Researcher: How does an antibody grip a site where an aspartate sits in a short loop, among nonpolar side chains and polar helical surfaces? The target is a Vibrio protein containing a putative MazG NTP pyrophosphohydrolase catalytic core domain.

Target: MLETMKLAQAKKLGTQGFTRTLDFDLAKLVEEVGELAIEVQINQGRLPQSKGGDDGIVGEAVDVVNVALDIAFLAMAQTGDLTVEQMAETLRHISARKLARWEKKVSLLESNNN

Starting antibody Fv: VH: QVQLQESGPGLVKPSETLSLTCTVSGFSVRYSNLHWVRQAPGKGLEWLGVIIAAEYEVYNTPFTSRLTISVDTSKNQFSLKLSSVTAADTAVYYCARGINPALGHWGQGTLVTVSS VL: EIVLTQSPDFQSVTPKEKVTITCRASQSVSNYLHWYQQKPDQSPKLLIKHANQLVSGIPSRFSGSGSGTDFTLTINSLEAEDAATYYCQQSQSLLRTFGQGTKLEIK

The predicted pose of the binder on its target:
């Protein structure tokens, strides 16, 4: 998380007169999810390997994660009052809380299944 | 136009819970960093805490056991609860928005007196 | 916790003189140091952001300098309306802190 936030801030991920926006990143996220879906279909034998890119399921999933983290960076950077370290710390705490909720749900399902 | 307005009881009894609401307009509490600051009569500013992105609360060390900051996104409000109050909690309470940089937008403040 | 210590606590000053207020941090805050003015019975008002950036609408007689641990607010020609209490505040930590304040009065 911190390394992605540092890269996002350092690059300013607008390229040479372009400023990336939440709308641009959302479109990029949809693109990466589409590429992940192609790799999943190849793995399930529904598409030929020639439809895939250089990455497999794992690589495309990482691309989705990195774009999603850039969306979180753009949303937090709008206020301008957080350092990159503070943004990363915020994301770690939110992730930990969401994982704790997920673990609780899994435990309840396991209890119900005997 | 950005506005913040504190509201709540001006008088609270010792040992009870102080509860304040900040009603905001011109921005969303969901995507903001929202602070509470207080000032005892004749004293300096004391930062109480922040809620970040409606999800992550950070409290000043003396208040970690007594203070809760929360958000109601449906009403575009955020609130403060301070439990087990004493006369030392008598102060003017301010809500403020963290926006490029620091605390760029402030409410008017509301005096809360802790007295029998 | 980052402690901010202001100097002086109180100063009585003559109009049109130069006033200097200092803020010392217990550890580096880089340039994440901000200055506020508070007049009696009013909310604090942001004057200077990021150590030296004057906020829009603030008179140019106000300026800020410093980085790391040592910061200065300067009023180059004091006016009667500048009688107020001044606070520094750091945002280097998620746990924000204020200095204890410096009260300026007019002689």
């Amino acid at each position: 998380m911190l390394e992605t936030m540092k890269l996002a801030q350092a690059k300013k991920l607008g390229t040479q007169g372009f400023t990336r926006t939440l709308d641009f990143d959302l479109a990029k996220l949809v693109e990466e999810v589409g590429e992940l879906a192609i790799e999943v279909q190849i793995n399930q034998g529904r598409l030929p390997q020639s439809k895939g890119g250089d990455d497999g399921i794992v690589g495309e999933a990482v691309d989705v994660v990195n774009v999603a983290l850039d969306i979180a960076f753009l949303a937090m950077a709008q206020t301008g009052d957080l350092t990159v370290e503070q943004m990363a710390e915020t994301l770690r705490h939110i992730s930990a809380r969401k994982l704790a909720r997920w673990e609780k749900k899994v435990s309840l399902l396991e209890s119900n299944n005997n | 136009q950005v506005q913040l307005q504190e509201s709540g009881p001006g008088l609270v009894k010792p040992s009870e819970t102080l509860s304040l609401t900040c009603t905001v307009s011109g921005f969303s509490v969901r995507y903001s960093n929202l602070h509470w600051v207080r000032q005892a009569p004749g004293k300096g500013l004391e930062w109480l805490g922040v809620i970040i992105a409606a999800e992550y609360e950070v409290y000043n060390t003396p208040f970690t056991s007594r203070l809760t900051i929360s958000v109601d996104t449906s009403k575009n409000q955020f609130s403060l609860k301070l439990s087990s109050v004493t006369a030392a909690d008598t102060a003017v309470y301010y809500c403020a928005r963290g926006i490029n940089p620091a605390l760029g937008h402030w409410g008017q403040g509301t005096l809360v007196t802790v007295s029998s | 916790e980052i402690v901010l210590t202001q100097s002086p606590d109180f100063q009585s000053v003559t109009p049109k003189e130069k006033v200097t207020i200092t803020c010392r941090a217990s550890q580096s805050v880089s340039n994440y140091l901000h200055w506020y003015q508070q007049k009696p019975d009013q909310s604090p008002k942001l004057l200077i952001k990021h150590a030296n950036q004057l906020v829009s609408g603030i008179p140019s007689r106000f300026s800020g300098s410093g980085s790391g641990t040592d910061f200065t607010l300067t009023i180059n020609s004091l006016e009667a309306e500048d009688a107020a209490t001044y606070y520094c505040q750091q945002s280097q930590s998620l746990l924000r802190t204020f200095g204890q304040g410096t009260k300026l009065e007019i002689k």

Modeller: The structures and binding effects here all come from computation, not measurement. Numbering is sequential along each chain, not by an antibody scheme. At the start, heavy N33, heavy N100 and light R96 hydrogen-bond to the target's T79 to D81 stretch, while CDR-H2 and CDR-L3 meet the following helix. Each design is compared with its parent, the best so far.

Researcher: Heavy Y31 grazes target T79, and light L94 rests against target Q86 and E89. Describe binding with Y to S at heavy position 31 and L to T at light position 94.

Modeller: Predicted binding is about the same, so the parent stays. Light T94 trades packing for a hydrogen bond to target E89, perhaps an even exchange, and heavy S31 remains peripheral.

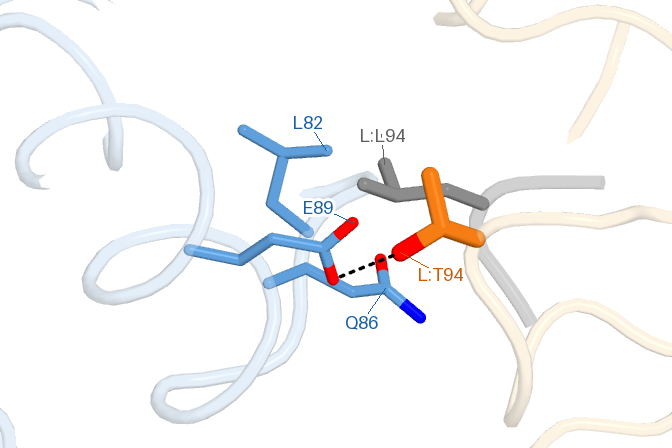
L to T at light position 94 near target L82, Q86 and E89, with the old side chain gray, the new orange and target residues blue. These views use one predicted model apiece and draw its polar contacts as dashes; a bond that most other predictions lack is treated as absent in the text.

Researcher: Were the binder to carry only Y to Q at heavy position 31, beside target T79, how would it fare?

Modeller: Likely on par with the parent, which is kept. Glutamine also just brushes T79, suggesting this side chain contributes little.

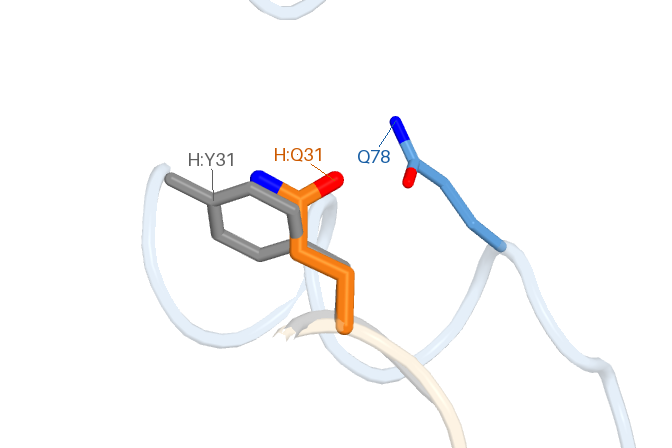
Y to Q at heavy position 31, with target Q78.

Researcher: Heavy Y56 hydrogen-bonds to target E89 and lies against T90 and H93; light Y32 meets target T83. Characterise the effect of Y to T at heavy position 56 with Y to F at light position 32.

Modeller: Strongly unfavourable: predicted binding suffers greatly. No reliable pose emerges. Threonine may be too short to reach the helix, but either mutation could be responsible.

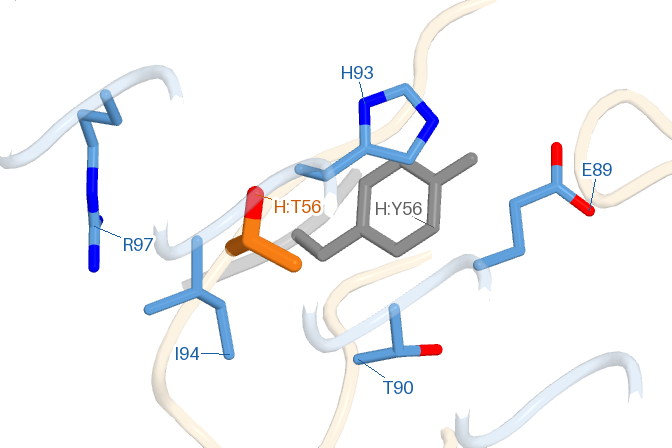
Y to T at heavy position 56, with target E89, T90 and H93.

Researcher: Heavy N100, in CDR-H3, bonds backbone to backbone with target T79. Is binding gained or reduced with N to Y at position 100?

Modeller: Gained, in the prediction, and this becomes the parent. The backbone bond moves to target G80, and tyrosine packs against D81 and L82. Heavy H35 gains a hydrogen bond to target D81, although heavy N33 loses its bond to target T79. The ring probably helps seat the target loop.

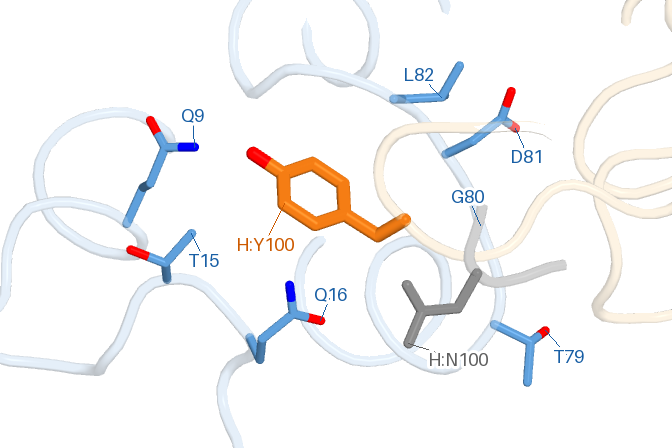
N to Y at heavy position 100, with target T79, G80, D81 and L82.

Researcher: Heavy G98 skims target T79, G80 and D81. Describe binding with G to H at position 98.

Modeller: It is predicted to bind far more weakly than the parent, and cannot be placed with confidence. Glycine may allow a close approach or backbone shape that histidine prevents.

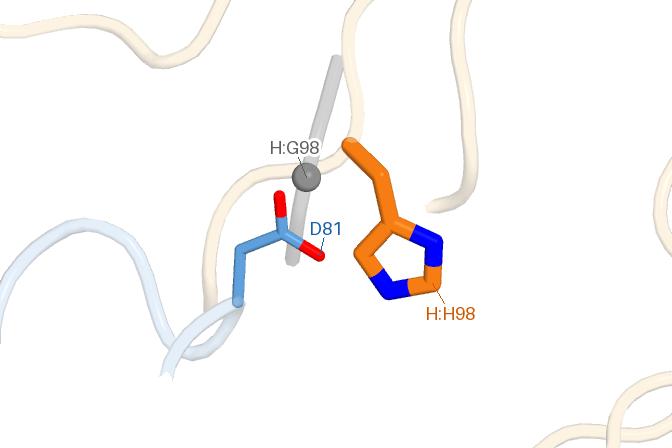
G to H at heavy position 98, with target D81.

Researcher: Heavy A102 brushes target D81, and light L94 still meets target Q86 and E89. How would A to N at heavy position 102 with L to Y at light position 94 fare?

Modeller: Likely worse than the parent. Light Y94 adds packing against target L82 and hydrogen bonds to Q86 and T90, while heavy N102 stays marginal. However, heavy Y100 leaves target D81 and L82 to rest on G80, which may outweigh those additions.

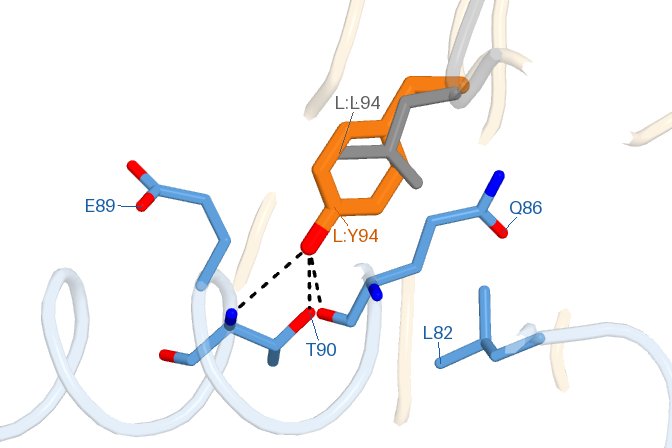
L to Y at light position 94, with target L82, Q86, E89 and T90.

Researcher: Heavy P101 makes only glancing contact with target D81. Characterise P to K at heavy position 101 together with L to H at light position 94, replacing that same helix-facing leucine.

Modeller: Very unfavourable for modelled binding, with no dependable pose. Both mutations put polar groups near the interface, which may be costly, but their effects cannot be separated.

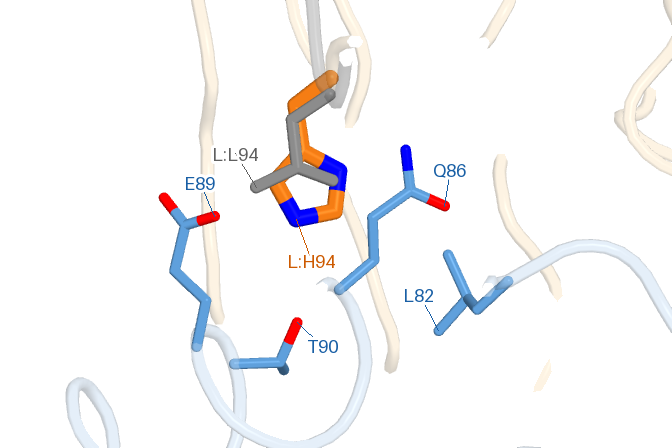
L to H at light position 94, with target L82, Q86, E89 and T90.

Researcher: Heavy Y100 covers target D81 and L82 and bonds to G80. Is binding gained or reduced with Y to E at position 100?

Modeller: Reduced, by prediction. The packing disappears, the backbone bond returns to target T79, and heavy H35 loses its bond to target D81. Losing the ring and bringing a carboxylate near that aspartate may both hurt.

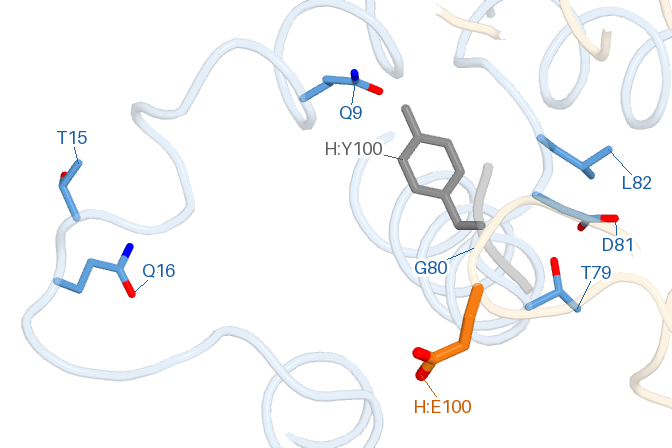
Y to E at heavy position 100, with target T79, G80, D81 and L82.

Researcher: Describe binding with G to E at heavy position 98, where glycine lightly touches target T79 to D81.

Modeller: Computed binding is far weaker than the parent's, and the pose is uncertain. Since histidine does likewise, limited room or backbone geometry seems a likelier cause than charge alone.

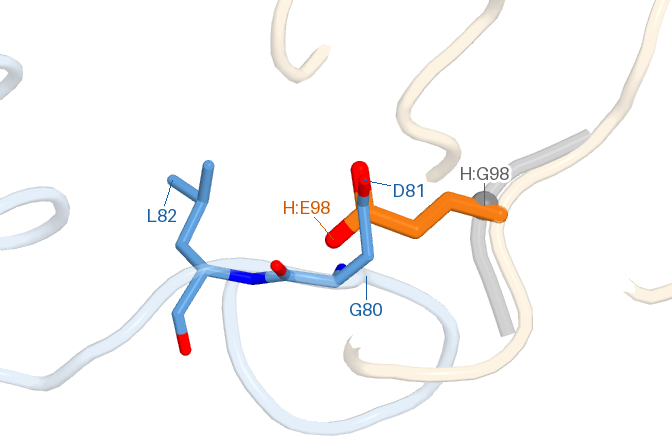
G to E at heavy position 98, laid onto the parent's pose, with target G80, D81 and L82.

Researcher: Heavy R97 has no consistent target contact. Were the binder to carry R to Y at position 97, how would it fare?

Modeller: Likely worse than the parent. Tyrosine merely grazes target T79, so contacts do not explain the loss. The arginine may support the shape of CDR-H3.

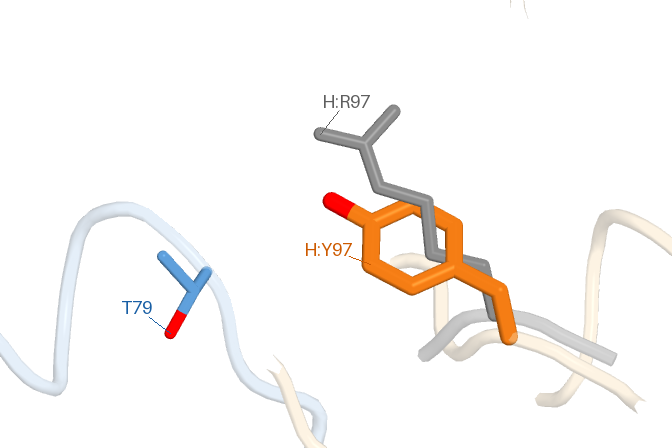
R to Y at heavy position 97, with target T79.

Researcher: In this parent, heavy Y56 lies against target T90 and H93. Characterise Y to L at position 56.

Modeller: Neutral: predicted binding is essentially unaltered, and the parent keeps tyrosine. Leucine covers the same residues, suggesting that nonpolar bulk suffices without a ring.

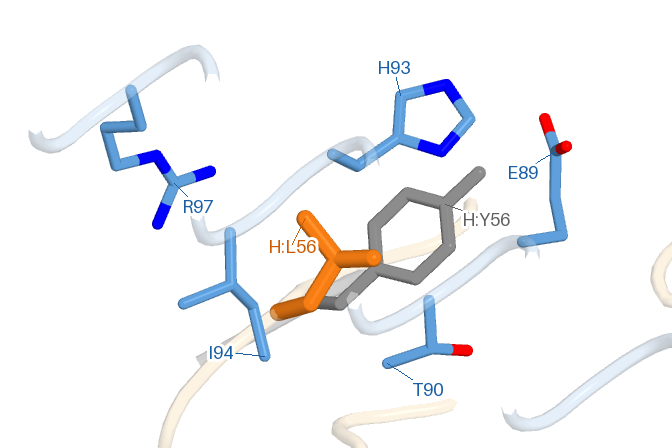
Y to L at heavy position 56, with target E89, T90 and H93.

Researcher: Heavy G98 borders the target loop, and light S93 skims target Q86. Is binding gained or reduced with G to N at heavy position 98 and S to E at light position 93?

Modeller: Sharply reduced in the prediction, with no trustworthy pose. That fits a need for glycine, though the light mutation may contribute.

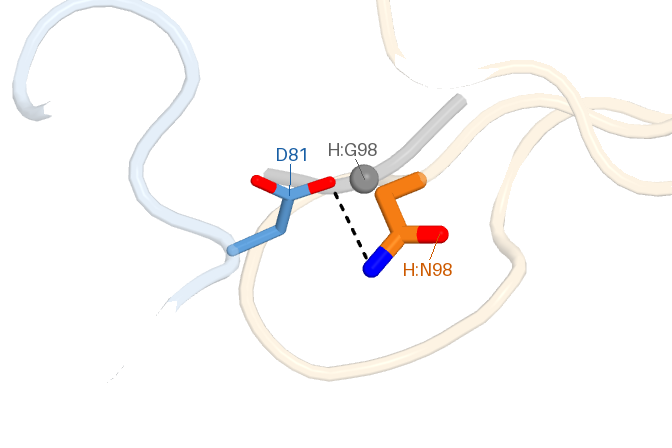
G to N at heavy position 98, with target D81.

Researcher: Heavy H35 hydrogen-bonds to target D81, while heavy R97 lacks a stable target partner. Describe binding with H to L at position 35 and R to N at position 97.

Modeller: It is expected to bind more weakly than the parent. Neither new residue holds a target contact, and light R96 loses its salt bridge to target D81. Poorer pairing of that aspartate is a plausible cause, but removing heavy R97 could also matter.

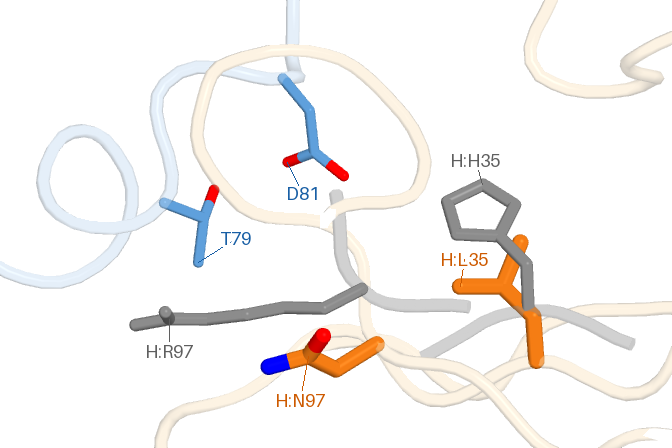
H to L at heavy position 35 and R to N at heavy position 97, with target T79 and D81.

Researcher: Heavy H35 and light R96 both engage target D81, and the arginine also bonds to target Q86. How would H to N at heavy position 35 with R to Y at light position 96 fare?

Modeller: Likely worse than the parent. The pose shifts. Light Y96 keeps a bond to target Q86, but both positions, and heavy N33 too, lose their bonds to target D81, probably leaving its charge poorly compensated.

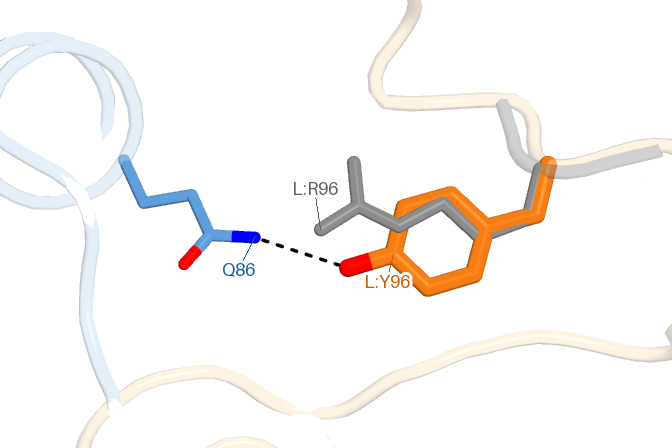
R to Y at light position 96, with target Q86 and the parent laid onto the new pose.

Researcher: Heavy P101 and L103 each scarcely reach target D81. Characterise P to L at position 101 with L to F at position 103.

Modeller: Favourable: predicted binding improves, and both mutations join the parent. Heavy L101 packs against target D81, L82 and T83 and bonds to D81 through its backbone, as does heavy I99, while heavy H35 loses its bond there. Replacing proline frees a backbone NH and may let the loop settle closer. Heavy F103 has no lasting target contact but could help indirectly.

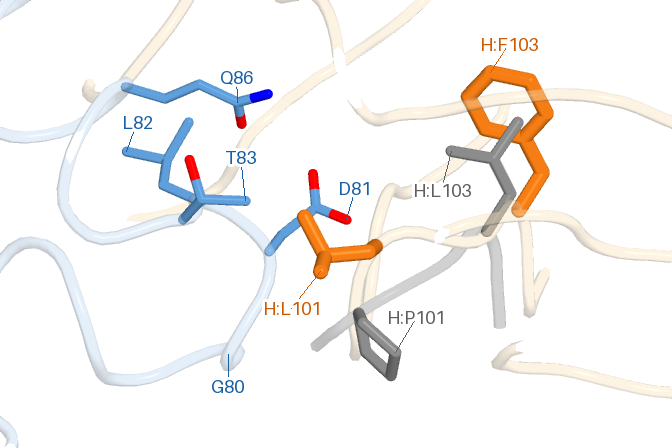
P to L at heavy position 101 and L to F at heavy position 103, with target G80, D81, L82 and T83.

Researcher: Heavy H35 now only brushes target D81, and heavy A53 makes no regular target contact. Is binding gained or reduced with H to K at position 35 and A to L at position 53?

Modeller: Gained, as modelled, and both are carried forward. Heavy K35 forms a salt bridge with target D81, and heavy L53 reaches target M76 and T79. Charge pairing and added nonpolar contact could each help; neither is isolated.

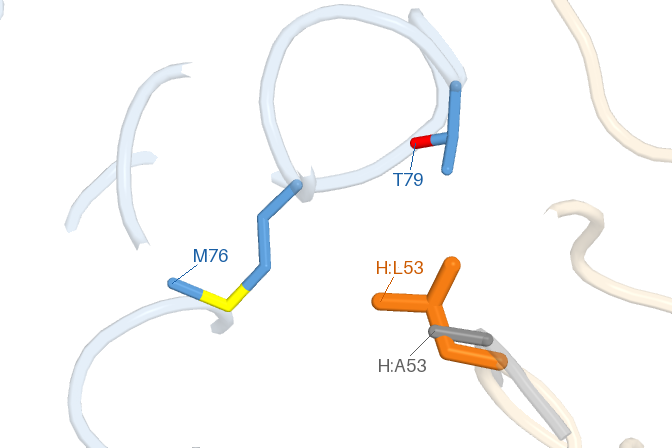
A to L at heavy position 53, with target M76 and T79.

Researcher: Which design is best overall?

Modeller: The one with heavy K35, L53, Y100, L101 and F103 and an unchanged light chain: VH: QVQLQESGPGLVKPSETLSLTCTVSGFSVRYSNLKWVRQAPGKGLEWLGVIILAEYEVYNTPFTSRLTISVDTSKNQFSLKLSSVTAADTAVYYCARGIYLAFGHWGQGTLVTVSS VL: EIVLTQSPDFQSVTPKEKVTITCRASQSVSNYLHWYQQKPDQSPKLLIKHANQLVSGIPSRFSGSGSGTDFTLTINSLEAEDAATYYCQQSQSLLRTFGQGTKLEIK

Its predicted binding is far better than the starting design's, with moderate confidence in the interface.

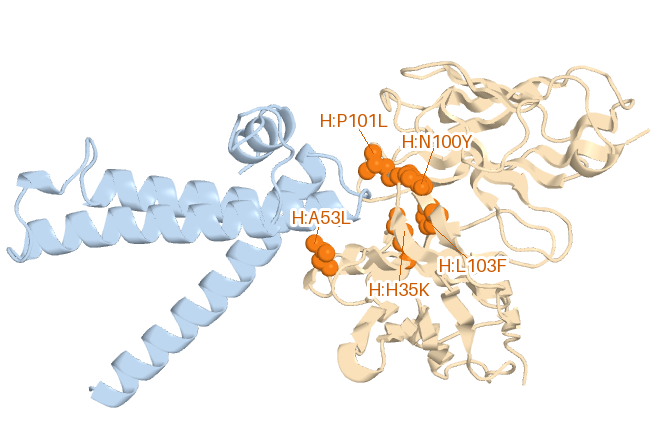
The final complex, with the target pale blue, the binder pale orange and side chains that differ from the start as orange spheres.

Researcher: What does this target want from a binder?

Modeller: The predictions favour hydrogen-bond donors and positive charge around target D81, supplied by heavy N33, heavy K35 and light R96. They favour an aromatic residue at heavy 100, backbone bonds to target G80, and aliphatic side chains at heavy 52, 53 and 101 covering target M76, T79, L82 and T83.

Along the helix, heavy E55 pairs with target R97, tyrosine or leucine at heavy 56 covers target T90 and H93, and light 91, 92 and 94 hold target Q86.

They also favour keeping heavy G98 and R97 despite their scant target contact, and avoiding glutamate at heavy 100 or combinations that strip target D81 of its partners.